User: What surface does the binder cover on this peptide deformylase from the Microgenomates group?

Target: MIVPIVKTPNNILNTSTKPIKKIDAKIRALVKNMKSTLAAQNDPEGVGLAAPQVGVELSLFVIRSEPKAHFRVFINPVIKKTVESLPAKAGLRRVKKSDNSTLEGCLSIERIWSQVERPKKILLFYQTIDGDQKEEWFSGFEATIIQHEVDHLHGILFTSRALEQNKPIFKETDGDLSKIDLI

Starting binder: QLRLFFFIQNFKNDEEFRRAAIIELIEILEKAEENGESIEDIQIIIQIYFNFVQQAFRKRRKQ

Advisor: It covers a mostly loop-and-helix surface comprising the target's Thr8 to Asn14, Ile112 and its neighbor, His154 to Glu164, Lys171, and the tail ending at Ile183. The binder's third helix makes most of the contacts. All structures and binding outcomes here are computed, not measured.

User: What does Leu2Gly + Glu40Met + Gln47Met do to the binder?

Advisor: Leu2 rests against the target's Leu163 and Ile183, and Glu40 pairs with its Arg111. Gln47 touches target Thr8 and Leu157 and hydrogen-bonds to Asn14 and the Asn10 backbone. The design is predicted to weaken binding. Met47 fills the same area without hydrogen bonds, while Gly2 and Met40 offer almost no contact. Any of these losses could be responsible.

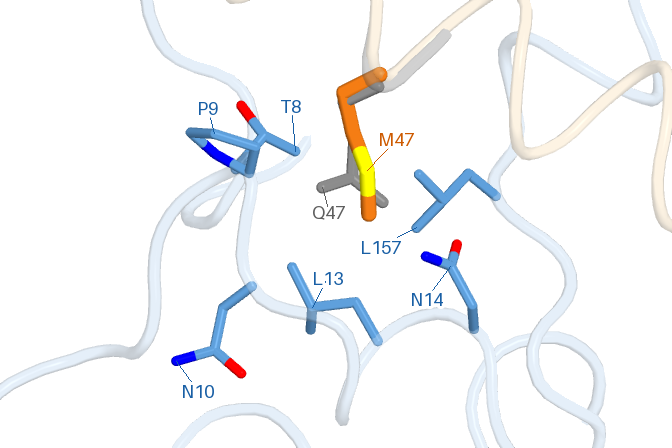
Gln47Met beside target Thr8, Asn10, Asn14 and Leu157, with the old side chain gray, the new one orange and target residues blue. The close-ups each come from a single predicted structure, whose polar contacts are dashed; the description keeps to bonds found in a majority of the models.

User: What about Ile44Glu?

Advisor: Ile44 lies against the target's Ile112. Predicted binding is far weaker, and no reliable bound arrangement emerges. Pressing a charged group against a hydrophobic partner probably costs too much lost hydration.

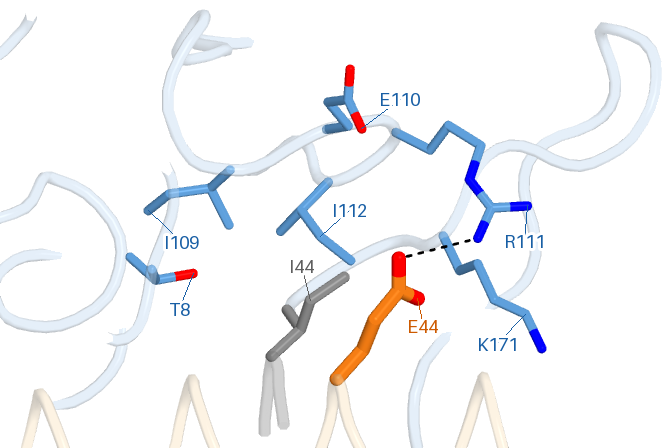
Ile44Glu near target Glu110, Arg111 and Ile112.

User: And Gln47Ser?

Advisor: This replaces the glutamine that hydrogen-bonds to target Asn10 and Asn14. The substitution is predicted to strengthen binding, giving the best design so far. Ser47 simply touches the target's Thr8 and Pro9. Since hydrogen bonds are lost, the gain may come from a small residue fitting this loop more easily.

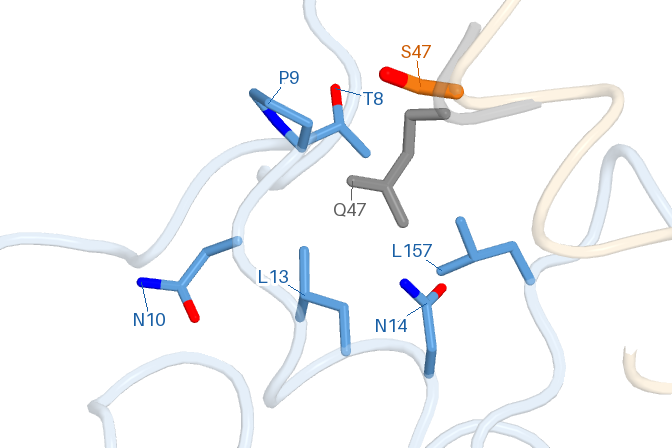
Gln47Ser beside target Thr8, Pro9, Asn10 and Asn14.

User: With Ser47 kept, how does Gln1Asp + Asp41Ser + Phe52Pro fare?

Advisor: Gln1 touches target Asn166, Asp41 forms a salt bridge with target Lys171, and Phe52 leans on target Leu163 and Glu164. Binding is predicted to be much weaker, with no dependable placement of the binder. Proline may disrupt the main binding helix, although the substitutions cannot be judged separately.

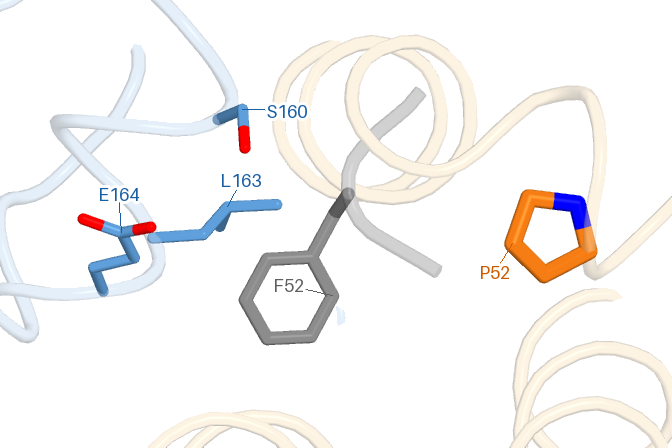
Phe52Pro, laid onto the earlier design's pose, near target Ser160, Leu163 and Glu164.

User: What happens with Ser47Gln + Arg58Lys?

Advisor: Ser47 touches target Thr8 and Pro9, and Arg58 hydrogen-bonds to the target backbone at Asn14 and His154. Predicted binding is weaker. Gln47 regains its hydrogen bonds, but Lys58 only grazes His154. Both the bulk at 47 and the loss of arginine's multiple hydrogen-bond donors may contribute.

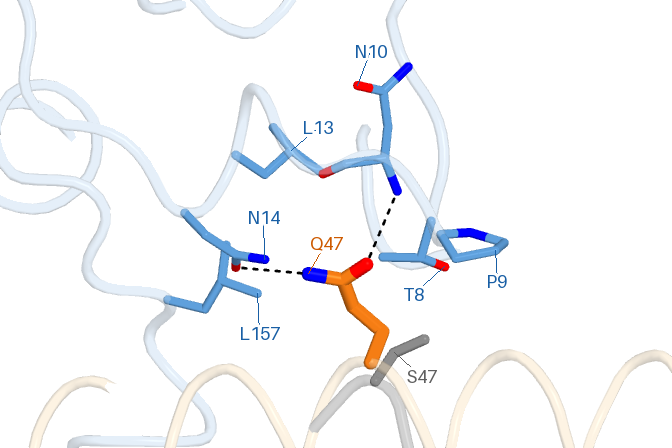
Ser47Gln next to target Thr8, Pro9, Asn10 and Asn14.

User: How about Gln43Thr + Gln55Phe?

Advisor: Gln43 now has no lasting contact, while Gln55 touches target Ile156 and hydrogen-bonds to the Gly155 backbone. The pair is predicted to strengthen binding, and this becomes the best design so far. Thr43 meets target Pro9, and Phe55 spreads across target Ile156, Ser160 and Glu164. The binder's Asn51 and Phe52 backbone also gain hydrogen bonds to Ser160. Fuller packing plausibly helps, though neither substitution can take the credit alone.

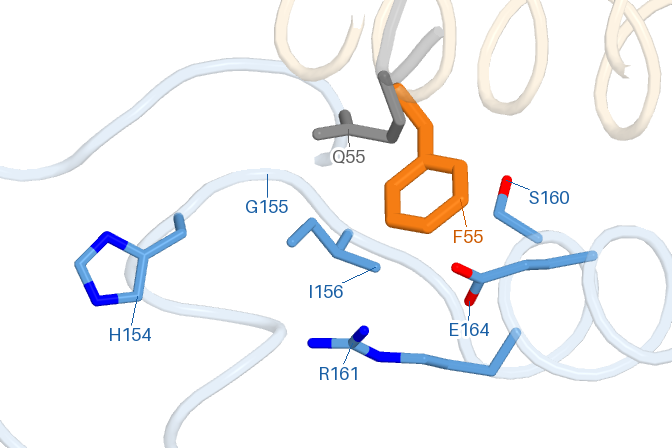
Gln55Phe beside target Gly155, Ile156, Ser160 and Glu164.

User: From that design, what does Ile44Leu do?

Advisor: Ile44 still sits against target Ile112. Predicted binding is essentially unchanged, so isoleucine stays. Leucine keeps that contact. Taken with the glutamate result, this suggests that hydrophobic character matters more here than exact branching.

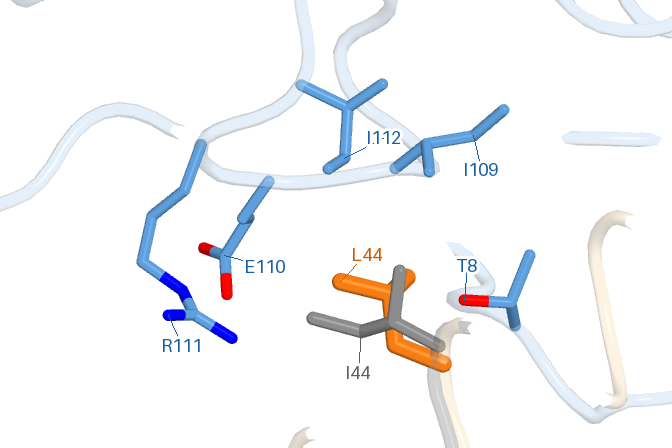
Ile44Leu near target Ile109, Arg111 and Ile112.

User: And Ile28Thr?

Advisor: Ile28, in the binder's second helix, only brushes target Leu182 and Ile183. The substitution is predicted to weaken binding. Threonine brushes the same residues, so the contacts do not explain it. A smaller, more polar side chain might support the binder's fold less well.

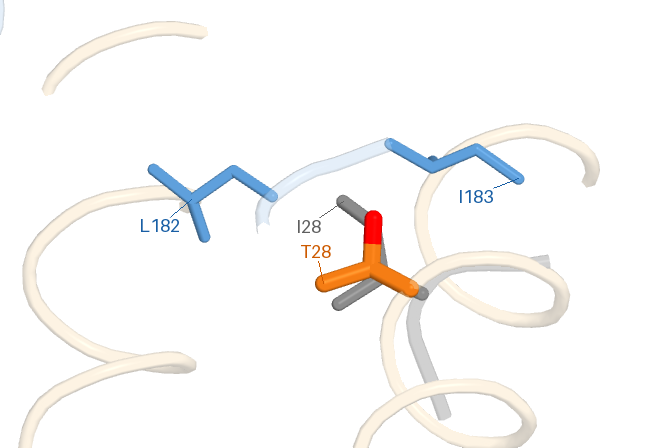
Ile28Thr near target Leu182 and Ile183.

User: What comes of Ile48Met?

Advisor: Ile48 nestles against target Thr159 and Ile169. Predicted binding stays about level, and the substitution is not kept. Methionine preserves both contacts and reaches target Ile183, so this largely nonpolar patch seems to accept either hydrophobic shape.

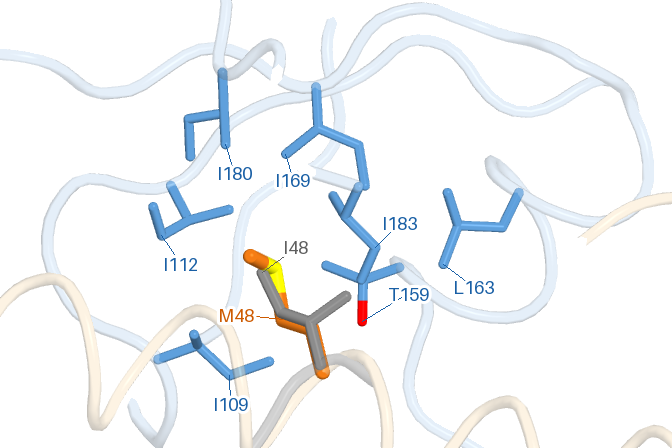
Ile48Met among target Thr159, Ile169 and Ile183.

User: What about Phe5Lys + Ile48Asn + Arg58Ser?

Advisor: Phe5 grazes target Glu164, Ile48 contacts target Thr159 and Ile169, and Arg58 bonds to the target backbone at Asn14 and His154. This design is predicted to weaken binding sharply, and its position on the target is uncertain. A polar amide in the hydrophobic patch is one plausible cause, as is serine's short reach at 58.

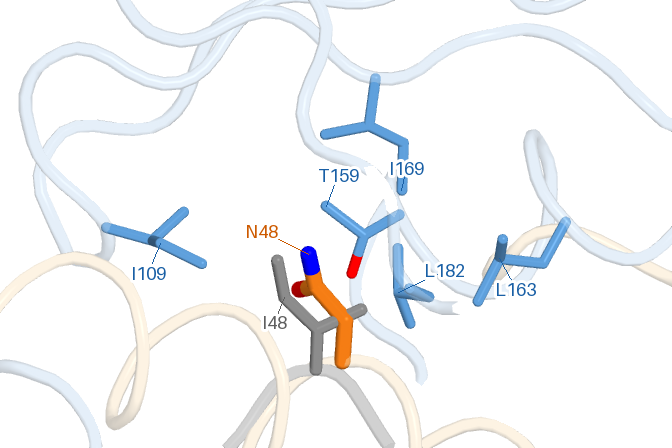
Ile48Asn, laid onto the earlier design's pose, near target Thr159, Leu163 and Ile169.

User: How does Asn51Met fare?

Advisor: Asn51 hydrogen-bonds to target Asn14 and Ser160 and to the backbone of Gly155 and Leu157. Predicted binding is weaker. Methionine touches target Thr8, Pro9, Asn14 and Leu157 but makes none of those bonds, and the bond from the binder's Phe52 backbone to Ser160 also disappears. The site appears to need an amide that can both donate and accept hydrogen bonds.

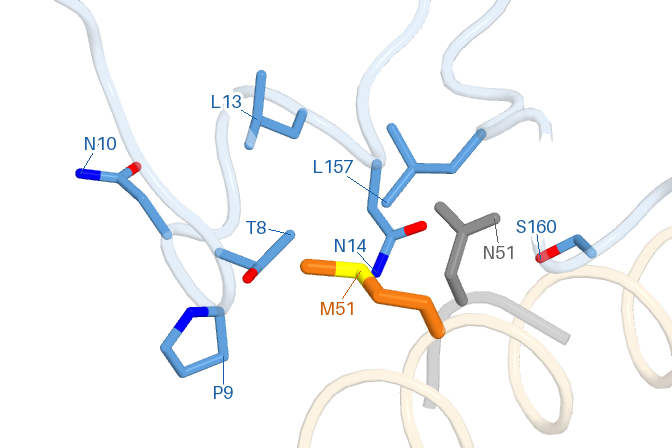
Asn51Met among target Asn14, Leu157 and Ser160.

User: And Phe5Leu + Lys31Glu?

Advisor: Phe5 just reaches target Glu164, and Lys31 skims the target's tail from Asp181 to Ile183. Predicted binding hardly moves, so neither substitution carries forward. Leu5 settles against Glu164 and Glu31 against Leu182. These edge positions seem tolerant, even of a charge reversal, unless the two effects cancel.

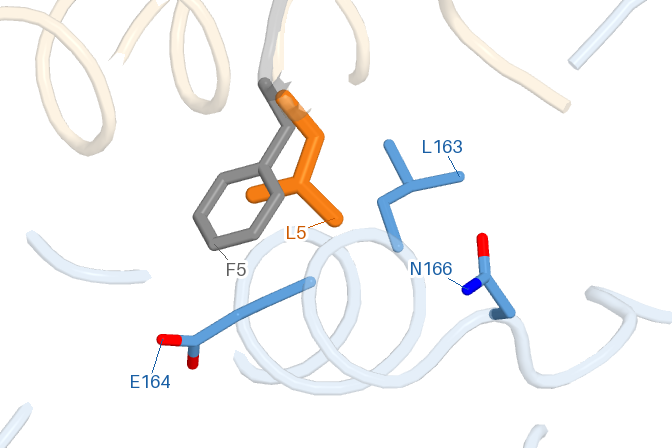
Phe5Leu near target Leu163, Glu164 and Asn166.

User: What does Ser47Thr + Asn51Val + Phe55Glu do?

Advisor: Ser47 meets target Thr8 and Pro9, Asn51 holds its hydrogen-bond network, and Phe55 covers target Ile156, Ser160 and Glu164. Predicted binding is far weaker, with no trustworthy model of the complex. Valine cannot make asparagine's side-chain bonds, and Glu55 would put a negative charge near Glu164. Those problems may compound, and threonine's share is unknown.

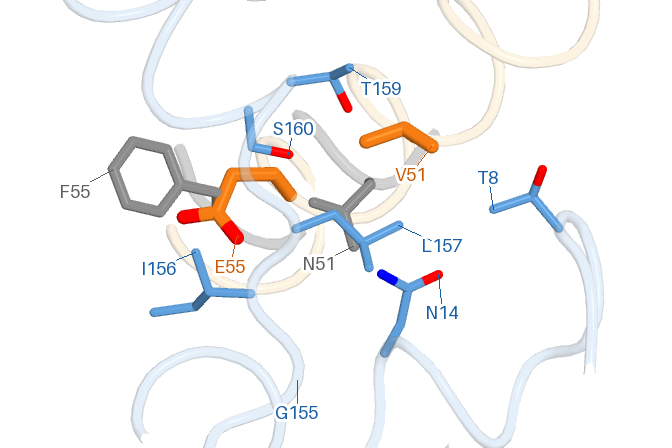
Asn51Val + Phe55Glu near target Asn14, Gly155, Ile156, Leu157 and Ser160.

User: How about Gln1Ser + Arg18Val + Phe50Tyr?

Advisor: Gln1 faintly touches target Asn166, while Arg18 and Phe50 have no persistent partner. Predicted binding is stronger, making this the best design so far. Ser1 and Val18 make no steady contact, but Tyr50 rests on target Asn14. The binder's Asn51 backbone also bonds to target Ser160, and Phe55 reaches target Arg161. Tyrosine may suit that polar edge, though its effect is not isolated.

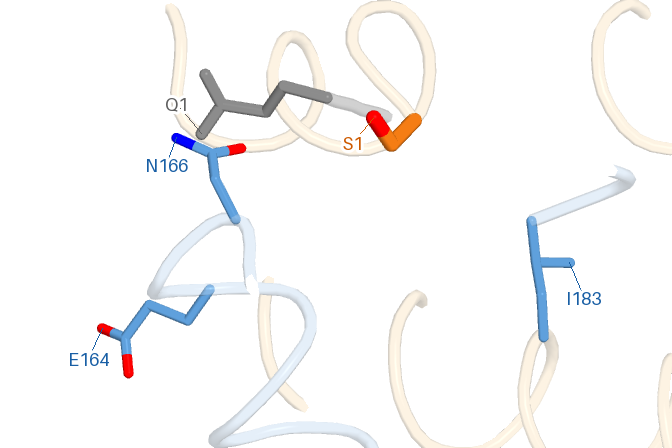
Gln1Ser with target Glu164, Asn166 and Ile183.

User: Building on that, what about Phe5Ser + Asp41Tyr + Ser47Thr?

Advisor: Phe5 has no steady partner here, Asp41 pairs with target Lys171, and Ser47 touches target Thr8. The combination is predicted to weaken binding greatly. Tyr41 gives up the salt bridge for contact with target Ile180 and a hydrogen bond to the Asp181 backbone. Thr47 touches Thr8 and Pro9, Ser5 stays unengaged, and the binder's Asn51 loses its bond to target Gly155. The missing charge pair or extra bulk at 47 could be unsettling the helix.

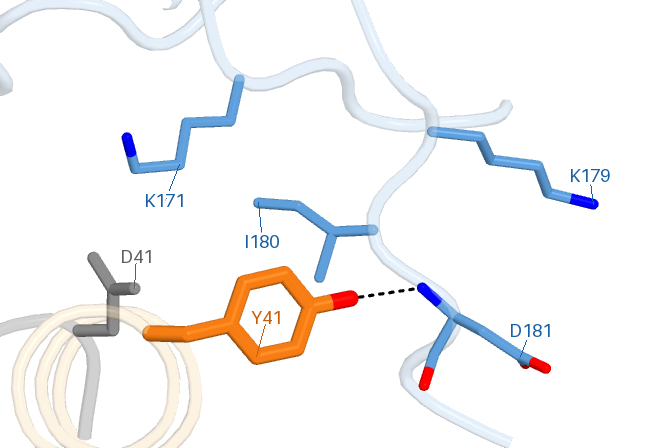
Asp41Tyr near target Lys171, Ile180 and Asp181.

User: And Ser1Thr + Asn35Lys?

Advisor: Ser1 has no regular contact, and Asn35 lightly touches target Leu182. Predicted binding is weaker. Thr1 grazes the target, and Lys35 gains a salt bridge with target Asp181. However, the binder's Lys31 and Ile48 lose their hold on Leu182 and Ile183, respectively, which may outweigh the new charge pair.

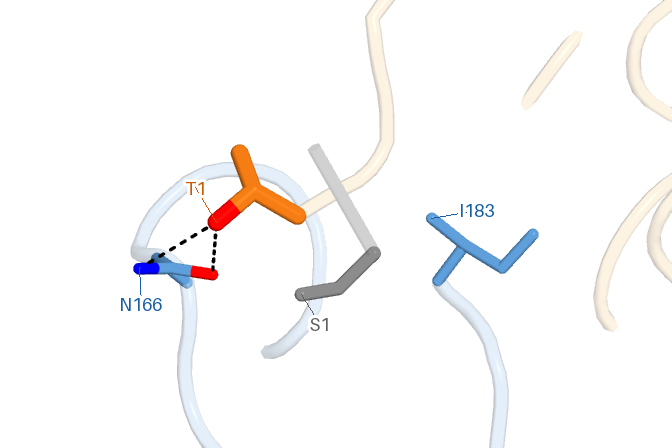
Ser1Thr near target Asn166 and Ile183.

User: What does Ser47Gln do by itself?

Advisor: Ser47 lies against target Thr8. The substitution is predicted to weaken binding substantially. Gln47 hydrogen-bonds to Thr8 and touches Pro9, but the binder's Thr43 leaves Pro9, and its Lys31 and Ile48 leave the target's tail. The longer side chain may shift the helix, consistent with the earlier preference for serine.

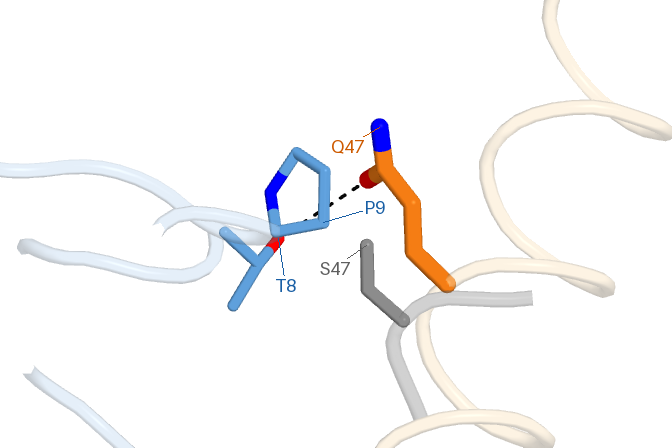
Ser47Gln beside target Thr8 and Pro9.

User: What about Ser1Gly + Asn35Arg?

Advisor: Ser1 is unengaged, and Asn35 skims target Leu182. This pair is predicted to weaken binding. Gly1 grazes target Ile183, and Arg35 bonds to the target's Asp181 backbone. As with lysine at 35, the binder's Lys31 and Ile48 lose their tail contacts. A long, positive side chain may displace that tail, though position 1 changes in both designs.

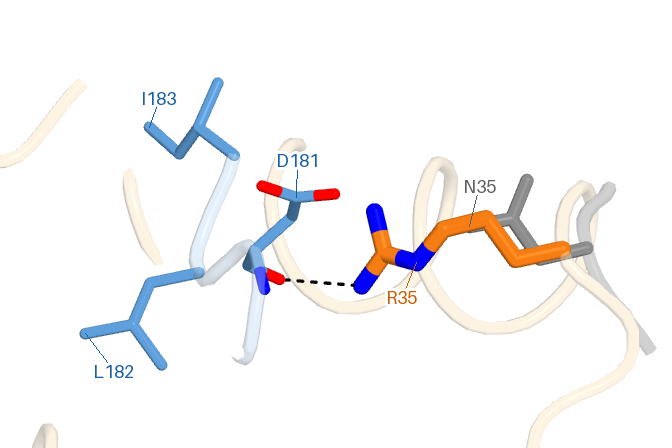
Asn35Arg near target Asp181, Leu182 and Ile183.

User: Which design is best overall?

Advisor: The one carrying Gln1Ser + Arg18Val + Gln43Thr + Gln47Ser + Phe50Tyr + Gln55Phe. Its predicted binding is far stronger than the starting binder's, and its interface is modelled with confidence.

Final binder: SLRLFFFIQNFKNDEEFVRAAIIELIEILEKAEENGESIEDITIIISIYYNFVQFAFRKRRKQ

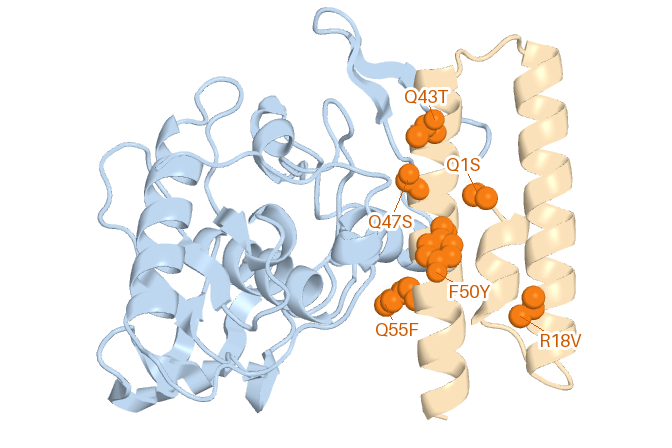
The whole final complex, with the target pale blue, the binder pale orange and side chains that differ from the start as orange spheres.

User: So what does this target want from a binder?

Advisor: The predictions favor a helix with a polar anchor amid hydrophobic contacts. Single substitutions give the clearest guidance: asparagine at binder position 51 for the hydrogen-bond network around target Asn14, Leu157 and Ser160, a small serine at 47 against target Thr8, isoleucine or leucine at 44 against target Ile112, and isoleucine or methionine at 48 near target Thr159. They also favor isoleucine over threonine at 28.

Combined substitutions give less certain support to the binder's Thr43 on Pro9, Tyr50 on Asn14, Phe52 on Leu163, Phe55 across Ile156 and Ser160, Asp41 paired with Lys171, and Arg58 reaching the His154 backbone.

The predictions argue against glutamate at 44, glutamine at 47 and a nonpolar residue at 51, and more tentatively against proline in the binding helix or a long, positive side chain at 35. An added hydrogen bond or salt bridge does not ensure stronger predicted binding, especially when neighboring packing is lost.